# Designing a minibinder for a TlpA family protein

The target is a TlpA disulfide reductase family protein from Oxalobacteraceae.

Target sequence: MTMTLPDSKGQPQKLSQWQGKFLVVNFWATWCAPCVQEMPELSALQNELAAKNIQLLGLGIDSPGNIAEFAEKYKITYPLFAAGMEGTELSRQLGNQAGGLPFTVLIAPDGSLVKSYLGRLKMDELRADITKLTM

Starting binder sequence: SISFAEEVKRLARRIEGPTPEPIQRVVMRAMELEETGKATKEKRRKILKELRELIEEYREYQKNQ

Predicted starting complex, target first:
Amino acid sequence: MTMTLPDSKGQPQKLSQWQGKFLVVNFWATWCAPCVQEMPELSALQNELAAKNIQLLGLGIDSPGNIAEFAEKYKITYPLFAAGMEGTELSRQLGNQAGGLPFTVLIAPDGSLVKSYLGRLKMDELRADITKLTM
Amino acid sequence: SISFAEEVKRLARRIEGPTPEPIQRVVMRAMELEETGKATKEKRRKILKELRELIEEYREYQKNQ
Repeated sequence: MTMTLPDSKGQPQKLSQWQGKFLVVNFWATWCAPCVQEMPELSALQNELAAKNIQLLGLGIDSPGNIAEFAEKYKITYPLFAAGMEGTELSRQLGNQAGGLPFTVLIAPDGSLVKSYLGRLKMDELRADITKLTM
Repeated sequence: SISFAEEVKRLARRIEGPTPEPIQRVVMRAMELEETGKATKEKRRKILKELRELIEEYREYQKNQ
């Protein structure tokens, strides 16, 4: 991915800086009820993922200001970006044909898409899938 | 009283399943207008009306699934 997106501080960041890692890319928004319901659970999982050299990224269909406010309020520590509607288009290119939120993809270190999830995540299922896919 | 941005978020959060793209587009338009200071009273009213109509249409669609 060669996209450049503003982070929660409005600073442009190249997504290619995480190439070569196993990625969990979550498409979300602060105004999306199932998105906000799952994000604290995703944030709690981050330490476990980091121990496995797995990077969690959040691409928000939202403004940088809303994302920054949400991250501070709920202590979200993984990287968040303001993707806007271009983020929904990217999610379509990654298999989200309906363009719905939330949408989560697992990307292997070689850049291949290995699994995707539409709708609220079930953390036990996600954890099991990651274990299987990173054996 | 709640702000325009907060009312938009409250309405969008009434969607209980995956949020469809037409609703995403209206919400993002509202956020841009608020951030740029261009959300006039008339634009706010029109956007809120459009958002309520889309949400009701989507909820009716879900009942027929």

Every structure and outcome here is a model's prediction, not an experimental measurement.

## Round 1: E16D and Q24R

Do E16D and Q24R reduce predicted binding to the target?

Prediction: Yes, sharply, and no reliable complex emerges. In the parent (the best design so far), loop residue Glu16 only grazes target Pro34. Gln24, in helix 2, packs against target Trp31, Met85 and Leu101 and hydrogen-bonds to Thr88 and the Gly99 backbone. A long, charged arginine may not fit there, though the pair leaves the cause open.

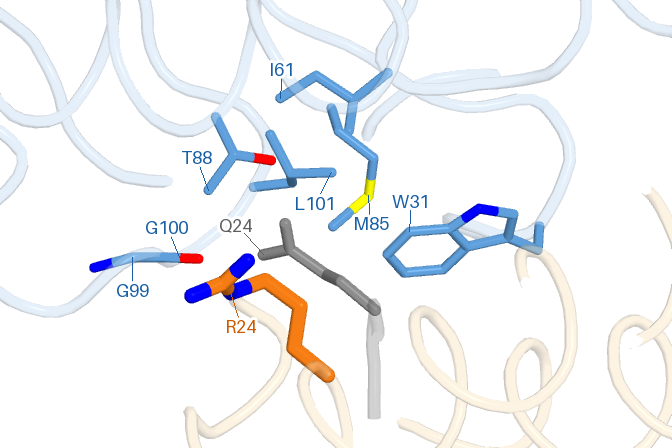
Q24R amid target Trp31, Met85, Thr88 and Leu101, with the old side chain gray, the new one orange and target residues blue. Only one of the repeated predictions is pictured each time, with dashes for its possible hydrogen bonds; the text goes by what most predictions agree on, which may be fewer bonds.

## Round 2: E21Q and V27L

Are E21Q and V27L a help, a hindrance, or neither?

Prediction: A major hindrance, leaving the binder's placement uncertain. In the parent's helix 2, Glu21 lies against target Met85 and Thr88 and forms a salt bridge with Arg92, while Val27 rests on target Trp31. Glutamine removes the charge and leucine adds bulk; either might matter.

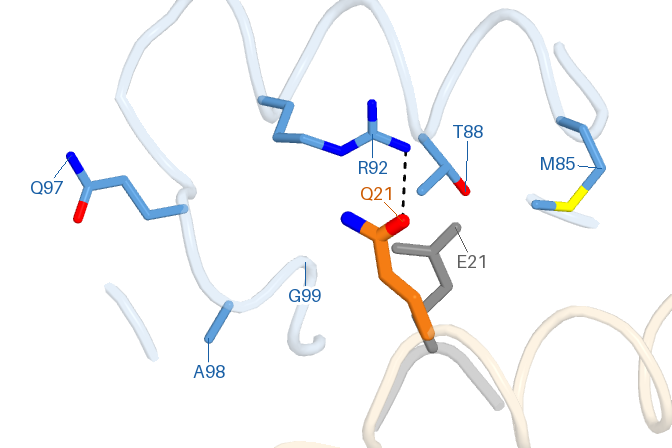
E21Q beside target Met85, Thr88 and Arg92.

## Round 3: M28V and E35N

What happens to predicted affinity when M28V and E35N are introduced?

Prediction: It falls steeply, with no dependable binding geometry. In the parent's helix 2, Met28 reaches target Ile61, Asp62 and Met85, and Glu35 hydrogen-bonds to target Ser63. Both replacements are shorter and may fall short of these partners.

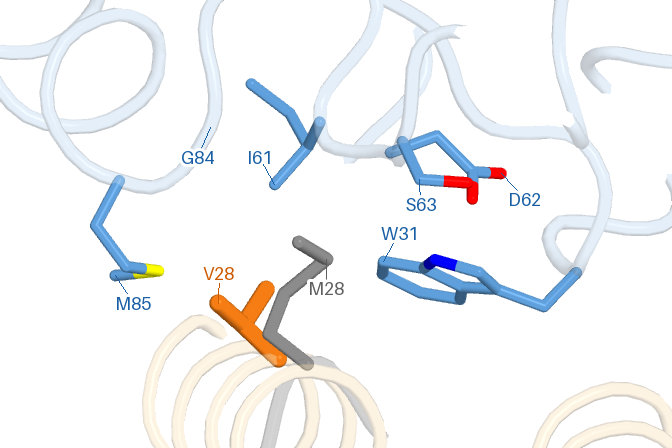
M28V near target Ile61, Asp62 and Met85.

## Round 4: R13N and I15E

Could R13N and I15E weaken the interaction?

Prediction: Yes, they likely weaken it greatly, and the complex is unresolved. The parent's Arg13, in helix 1, packs on target Trp31 and hydrogen-bonds to the Thr30 backbone. Loop residue Ile15 brushes target Ala33 and Pro34. Lost reach at 13 or a charge replacing a hydrophobic side chain at 15 could be responsible.

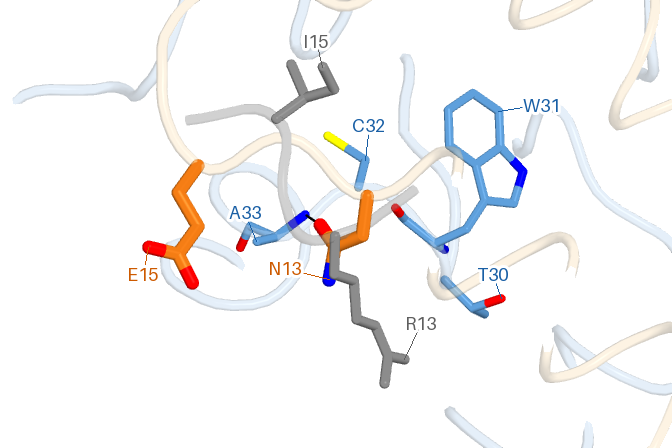
R13N and I15E near target Thr30, Trp31 and Ala33.

## Round 5: R13K

Is R13K harmful or helpful?

Prediction: Neither, apparently, so the parent stays. Lysine gives up the hydrogen bond to target Thr30 but packs against Trp31 and Ala33. A long, positive side chain seems sufficient without that bond.

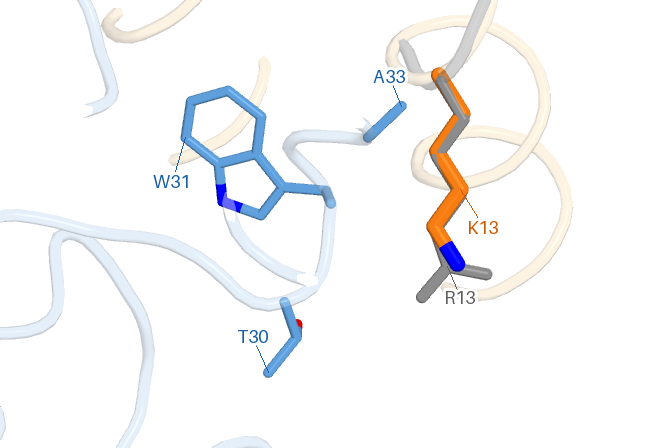
R13K beside target Thr30, Trp31 and Ala33.

## Round 6: I15L

Does I15L reduce predicted binding?

Prediction: No, it increases it greatly, and this design becomes the parent. Like isoleucine, Leu15 only skims target Ala33 and Pro34. Elsewhere, binder Met31 gains packing on target Trp31, while binder Pro18 loses it on target Leu118. The local contacts do not explain the gain; leucine's different branching may reshape the loop.

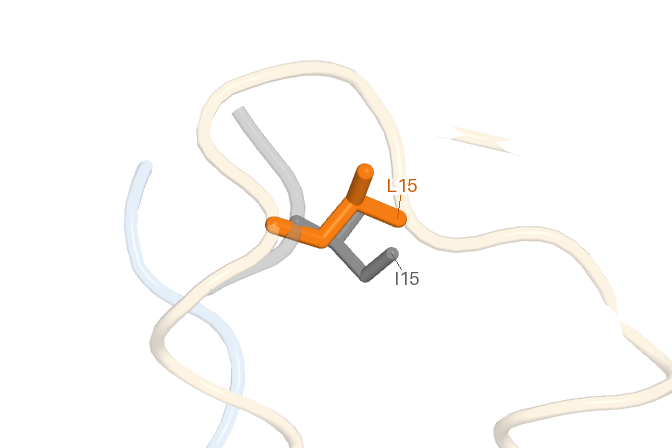
I15L, with no target residue close enough to be drawn.

## Round 7: A12L and M28L

What is the verdict on A12L and M28L?

Prediction: A serious hindrance. In helix 1, Leu12 meets target Trp31 as alanine did. Leu28 keeps methionine's partners and adds target Gly84, and binder Glu35 gains contacts with target Ser63 and Gly65. However, binder Arg13 loses target Thr30 and Trp31, and binder Lys9 loses its hydrogen bond to target Asn66. Extra bulk at 12 may push helix 1 away, although neither substitution is isolated.

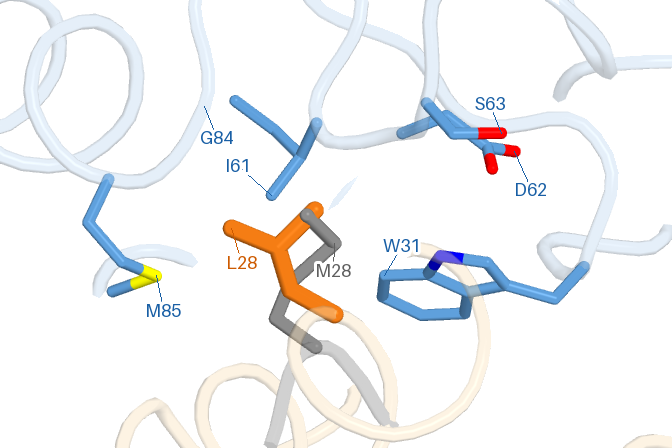
M28L near target Ile61, Asp62, Gly84 and Met85.

## Round 8: K9I and M28G

How does predicted affinity respond to K9I and M28G?

Prediction: It drops sharply, and no convincing complex forms. The parent's Lys9, in helix 1, lies on target Trp31 and hydrogen-bonds to Asn66, a bond isoleucine's side chain cannot make. Glycine removes Met28's packing surface and may loosen helix 2. Both are plausible causes.

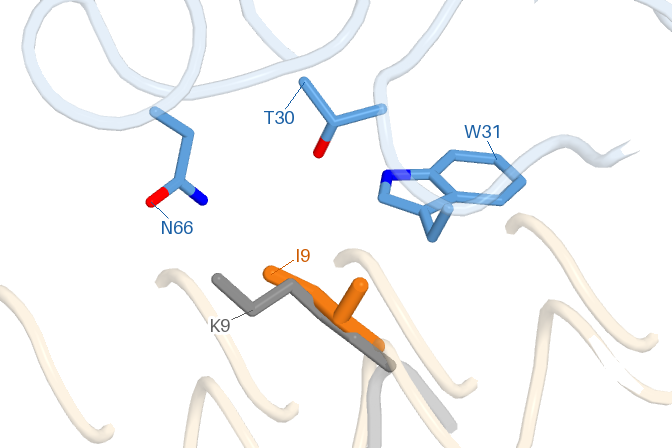
K9I near target Thr30, Trp31 and Asn66.

## Round 9: E21R

Could E21R weaken the interaction?

Prediction: Yes, probably severely, as the binder has no settled position. Glu21 packs on target Thr88 and pairs with Arg92. Reversing its charge likely turns that attraction into repulsion.

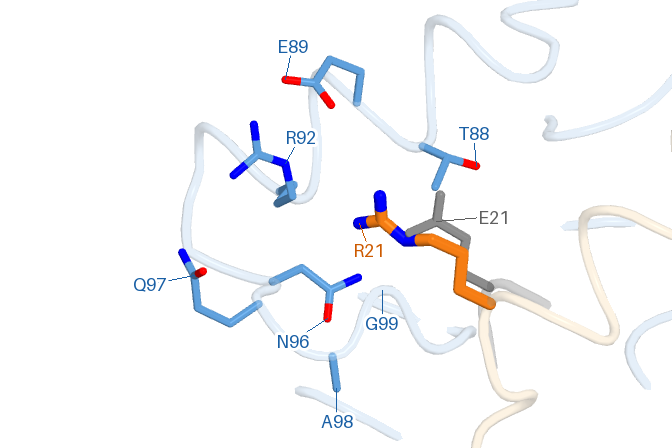
E21R near target Thr88 and Arg92.

## Round 10: R13Y

Is R13Y harmful or helpful?

Prediction: Very harmful, apparently. Tyrosine keeps arginine's contacts with target Thr30 and Trp31 and adds Cys32 and Ala33, but binder Lys9 loses its bond to target Asn66. Since lysine is tolerated at 13, the rigid ring or the missing charge may be the problem.

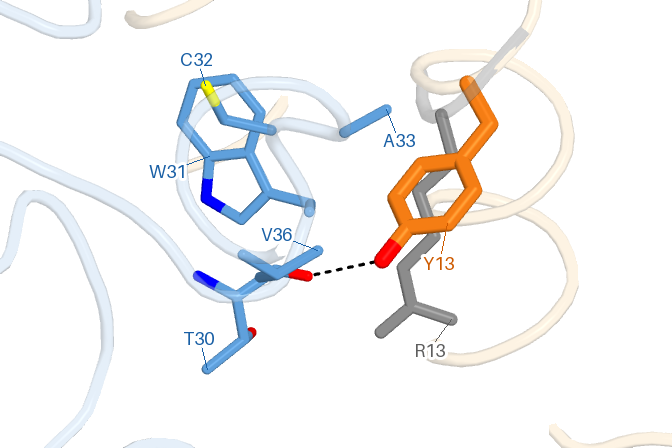
R13Y beside target Thr30, Trp31, Cys32 and Ala33.

## Round 11: P20R

Does P20R reduce predicted binding?

Prediction: Yes, substantially. Loop residue Pro20 grazes target Gly100, and arginine adds only faint contact with Ala98 and Gly99. Binder Lys9 loses its bond to target Asn66, and binder Met31 its packing on target Trp31. These distant losses suggest that proline's rigidity helps orient the binder.

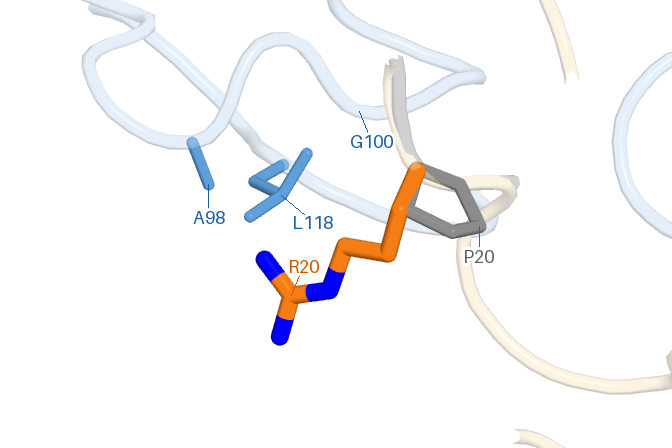
P20R near target Ala98, Gly100 and Leu118.

## Round 12: L15E and Q24E

Do L15E and Q24E help, hinder, or neither?

Prediction: They hinder greatly, leaving no trustworthy arrangement. Glutamate replaces the hydrophobic Leu15, which skims target Ala33 and Pro34. At 24, it puts a charge among target Trp31, Met85 and Leu101 and cannot donate a side-chain hydrogen bond to the Gly99 backbone. Either change could be costly.

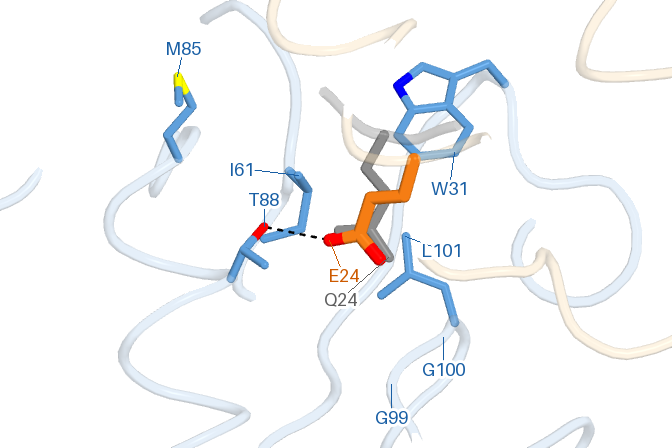
Q24E amid target Trp31, Met85, Thr88, Gly99 and Leu101.

## Round 13: P18V and M31L

What happens to predicted affinity with P18V and M31L?

Prediction: It rises, and both substitutions enter the parent. Loop residue Pro18 only brushes target Pro34, Leu101 and Gly119, whereas valine packs against Gly100 and Leu118. In helix 2, Leu31 trades methionine's packing on target Trp31 for glancing contact with Trp31, Asp62 and Asn66. Valine's hydrophobic fit is a plausible source of the gain, but it is not tested alone.

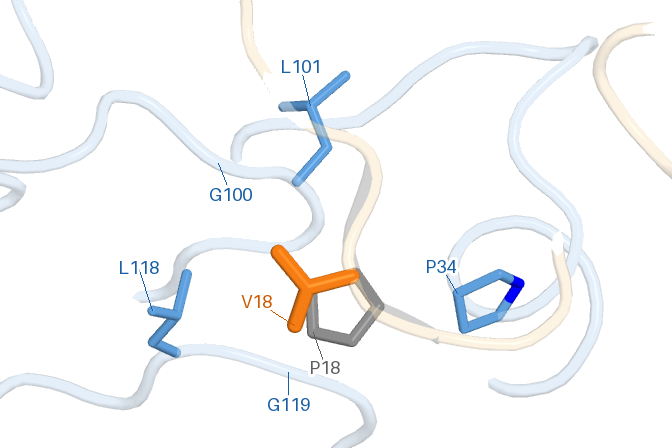
P18V near target Gly100, Leu101 and Leu118.

## Round 14: E21L

Could E21L weaken the interaction?

Prediction: Unlikely; it should stay similar, and the parent is kept. Leucine forfeits the salt bridge to target Arg92 and only grazes Met85, Thr88, Ala98 and Gly99. Binder Arg25 also leaves target Met85. The bridge thus seems dispensable here, suggesting that E21R suffers from added charge or size.

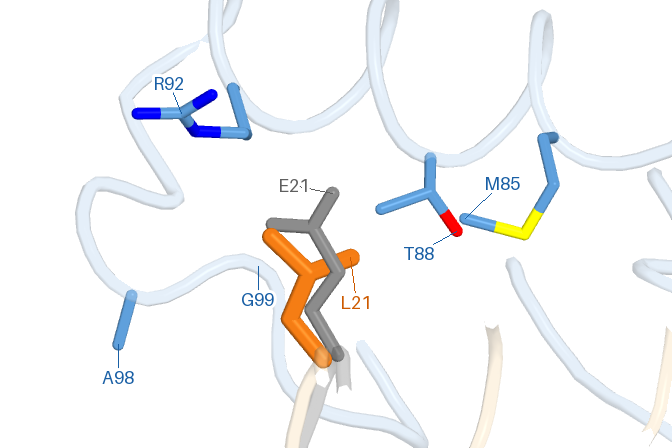
E21L near target Met85, Thr88 and Arg92.

## Round 15: R13K

Is R13K harmful or helpful in the current parent?

Prediction: Apparently neither, and arginine stays. Lysine again keeps the packing on target Trp31 without the Thr30 hydrogen bond, supporting the idea that this bond is optional.

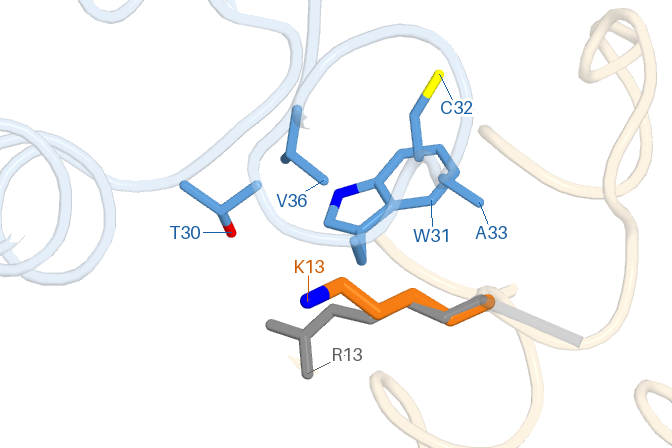
R13K near target Thr30, Trp31 and Ala33.

## Round 16: V18Y

Does V18Y reduce predicted binding?

Prediction: Yes, it reduces it. Valine's packing on target Gly100 and Leu118 gives way to light contact with Pro34, Gly100 and Leu101. The aromatic ring is probably too large to settle where valine does.

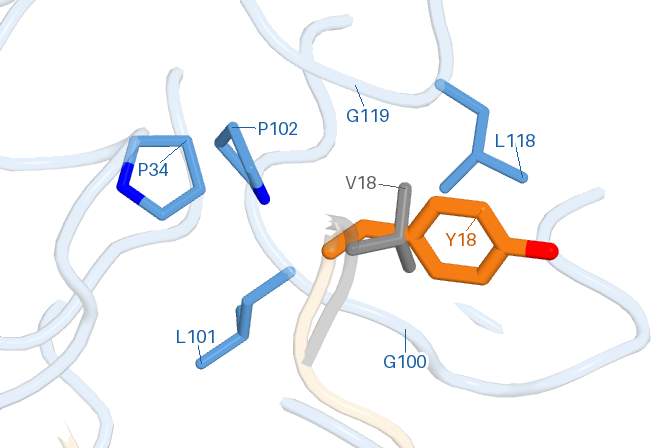
V18Y near target Pro34, Gly100, Leu101 and Leu118.

## Round 17: K9Q

Is K9Q a help, a hindrance, or neither?

Prediction: Neither, really, so lysine remains. Glutamine no longer packs on target Asn66 but still hydrogen-bonds to it and lies against Trp31. Reach and hydrogen bonding seem to matter more here than charge.

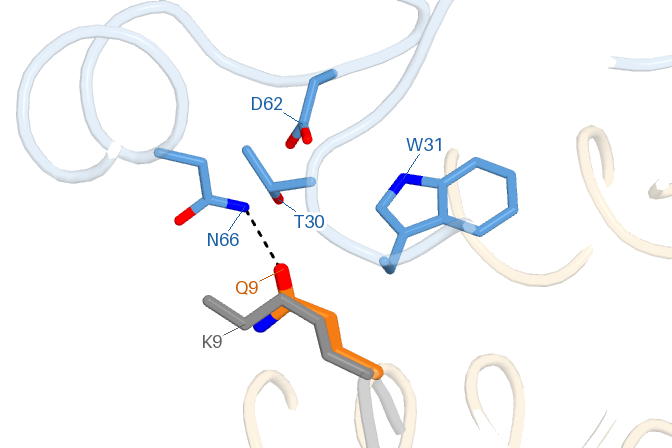
K9Q beside target Trp31 and Asn66.

## Round 18: T19Q and Q24M

What do T19Q and Q24M do to predicted affinity?

Prediction: Affinity falls. In the loop, Gln19 keeps threonine's packing on target Trp31 and backbone hydrogen bond with Leu101, and adds Cys32. Met24 packs on target Trp31, Gly100 and Leu101 but loses Met85 and the hydrogen bonds to Thr88 and Gly99. Binder Glu21 also leaves target Met85. The missing bonds may explain the decline, though T19Q could contribute.

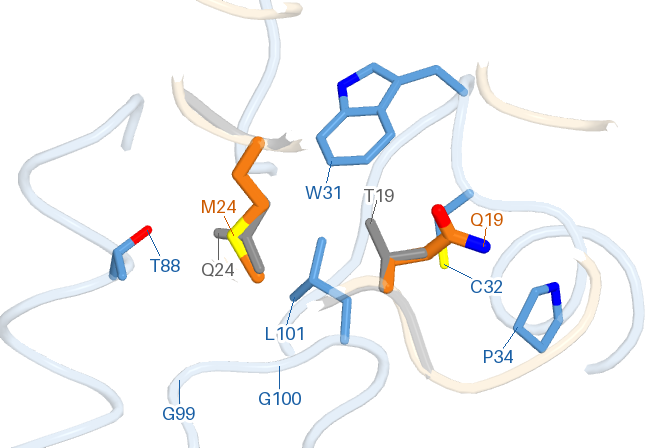
T19Q and Q24M near target Trp31, Thr88, Gly99 and Leu101.

## Round 19: E16G and K63R

Could E16G and K63R weaken the interaction?

Prediction: Unlikely; it should stay similar, and the parent stands. Glu16 grazes target Ala33 and Pro34, and glycine just Pro34. Binder position 63, in helix 3, makes no lasting target contact with either side chain. Both positions seem peripheral.

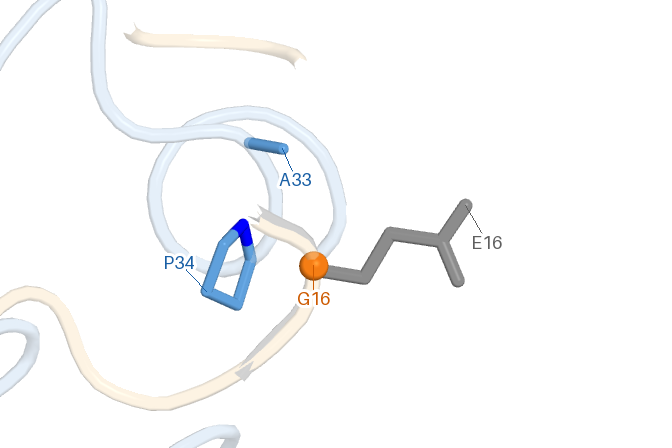
E16G near target Ala33 and Pro34.

## What the target wants from a binder

The best design carries I15L, P18V and M31L. It has a confidently modelled interface and is predicted to bind far better than the start.

Final binder sequence: SISFAEEVKRLARRLEGVTPEPIQRVVMRALELEETGKATKEKRRKILKELRELIEEYREYQKNQ

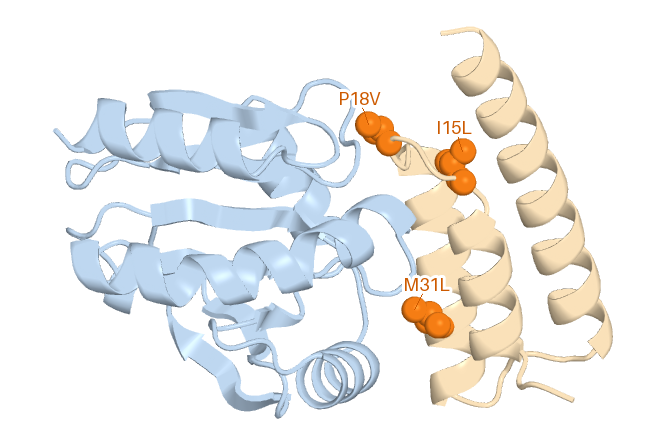
The final complex, with the target pale blue, the binder pale orange and side chains that differ from the start as orange spheres.

The predictions favor surrounding target Trp31 with binder positions 9, 12, 13, 19, 24 and 27. Position 9 suits lysine or glutamine, which hydrogen-bond to target Asn66, and position 13 suits arginine or lysine. Gln24 combines packing with hydrogen bonds to target Thr88 and Gly99, and Met28 covers target Ile61, Asp62 and Met85. Keeping these two, along with Ala12, Thr19 and Val27, is favored, although all are changed only in pairs.

In the loop, the predictions favor leucine at 15, proline at 20, a compact hydrophobic residue at 18 facing target Leu118, and a backbone hydrogen bond from 19 to target Leu101. Position 21 accepts glutamate or leucine.

The models disfavor arginine at 20 or 21, tyrosine at 13 or 18 and, less certainly, charge at 15 or 24. Added contacts alone do not secure better predicted binding, especially when existing ones are lost.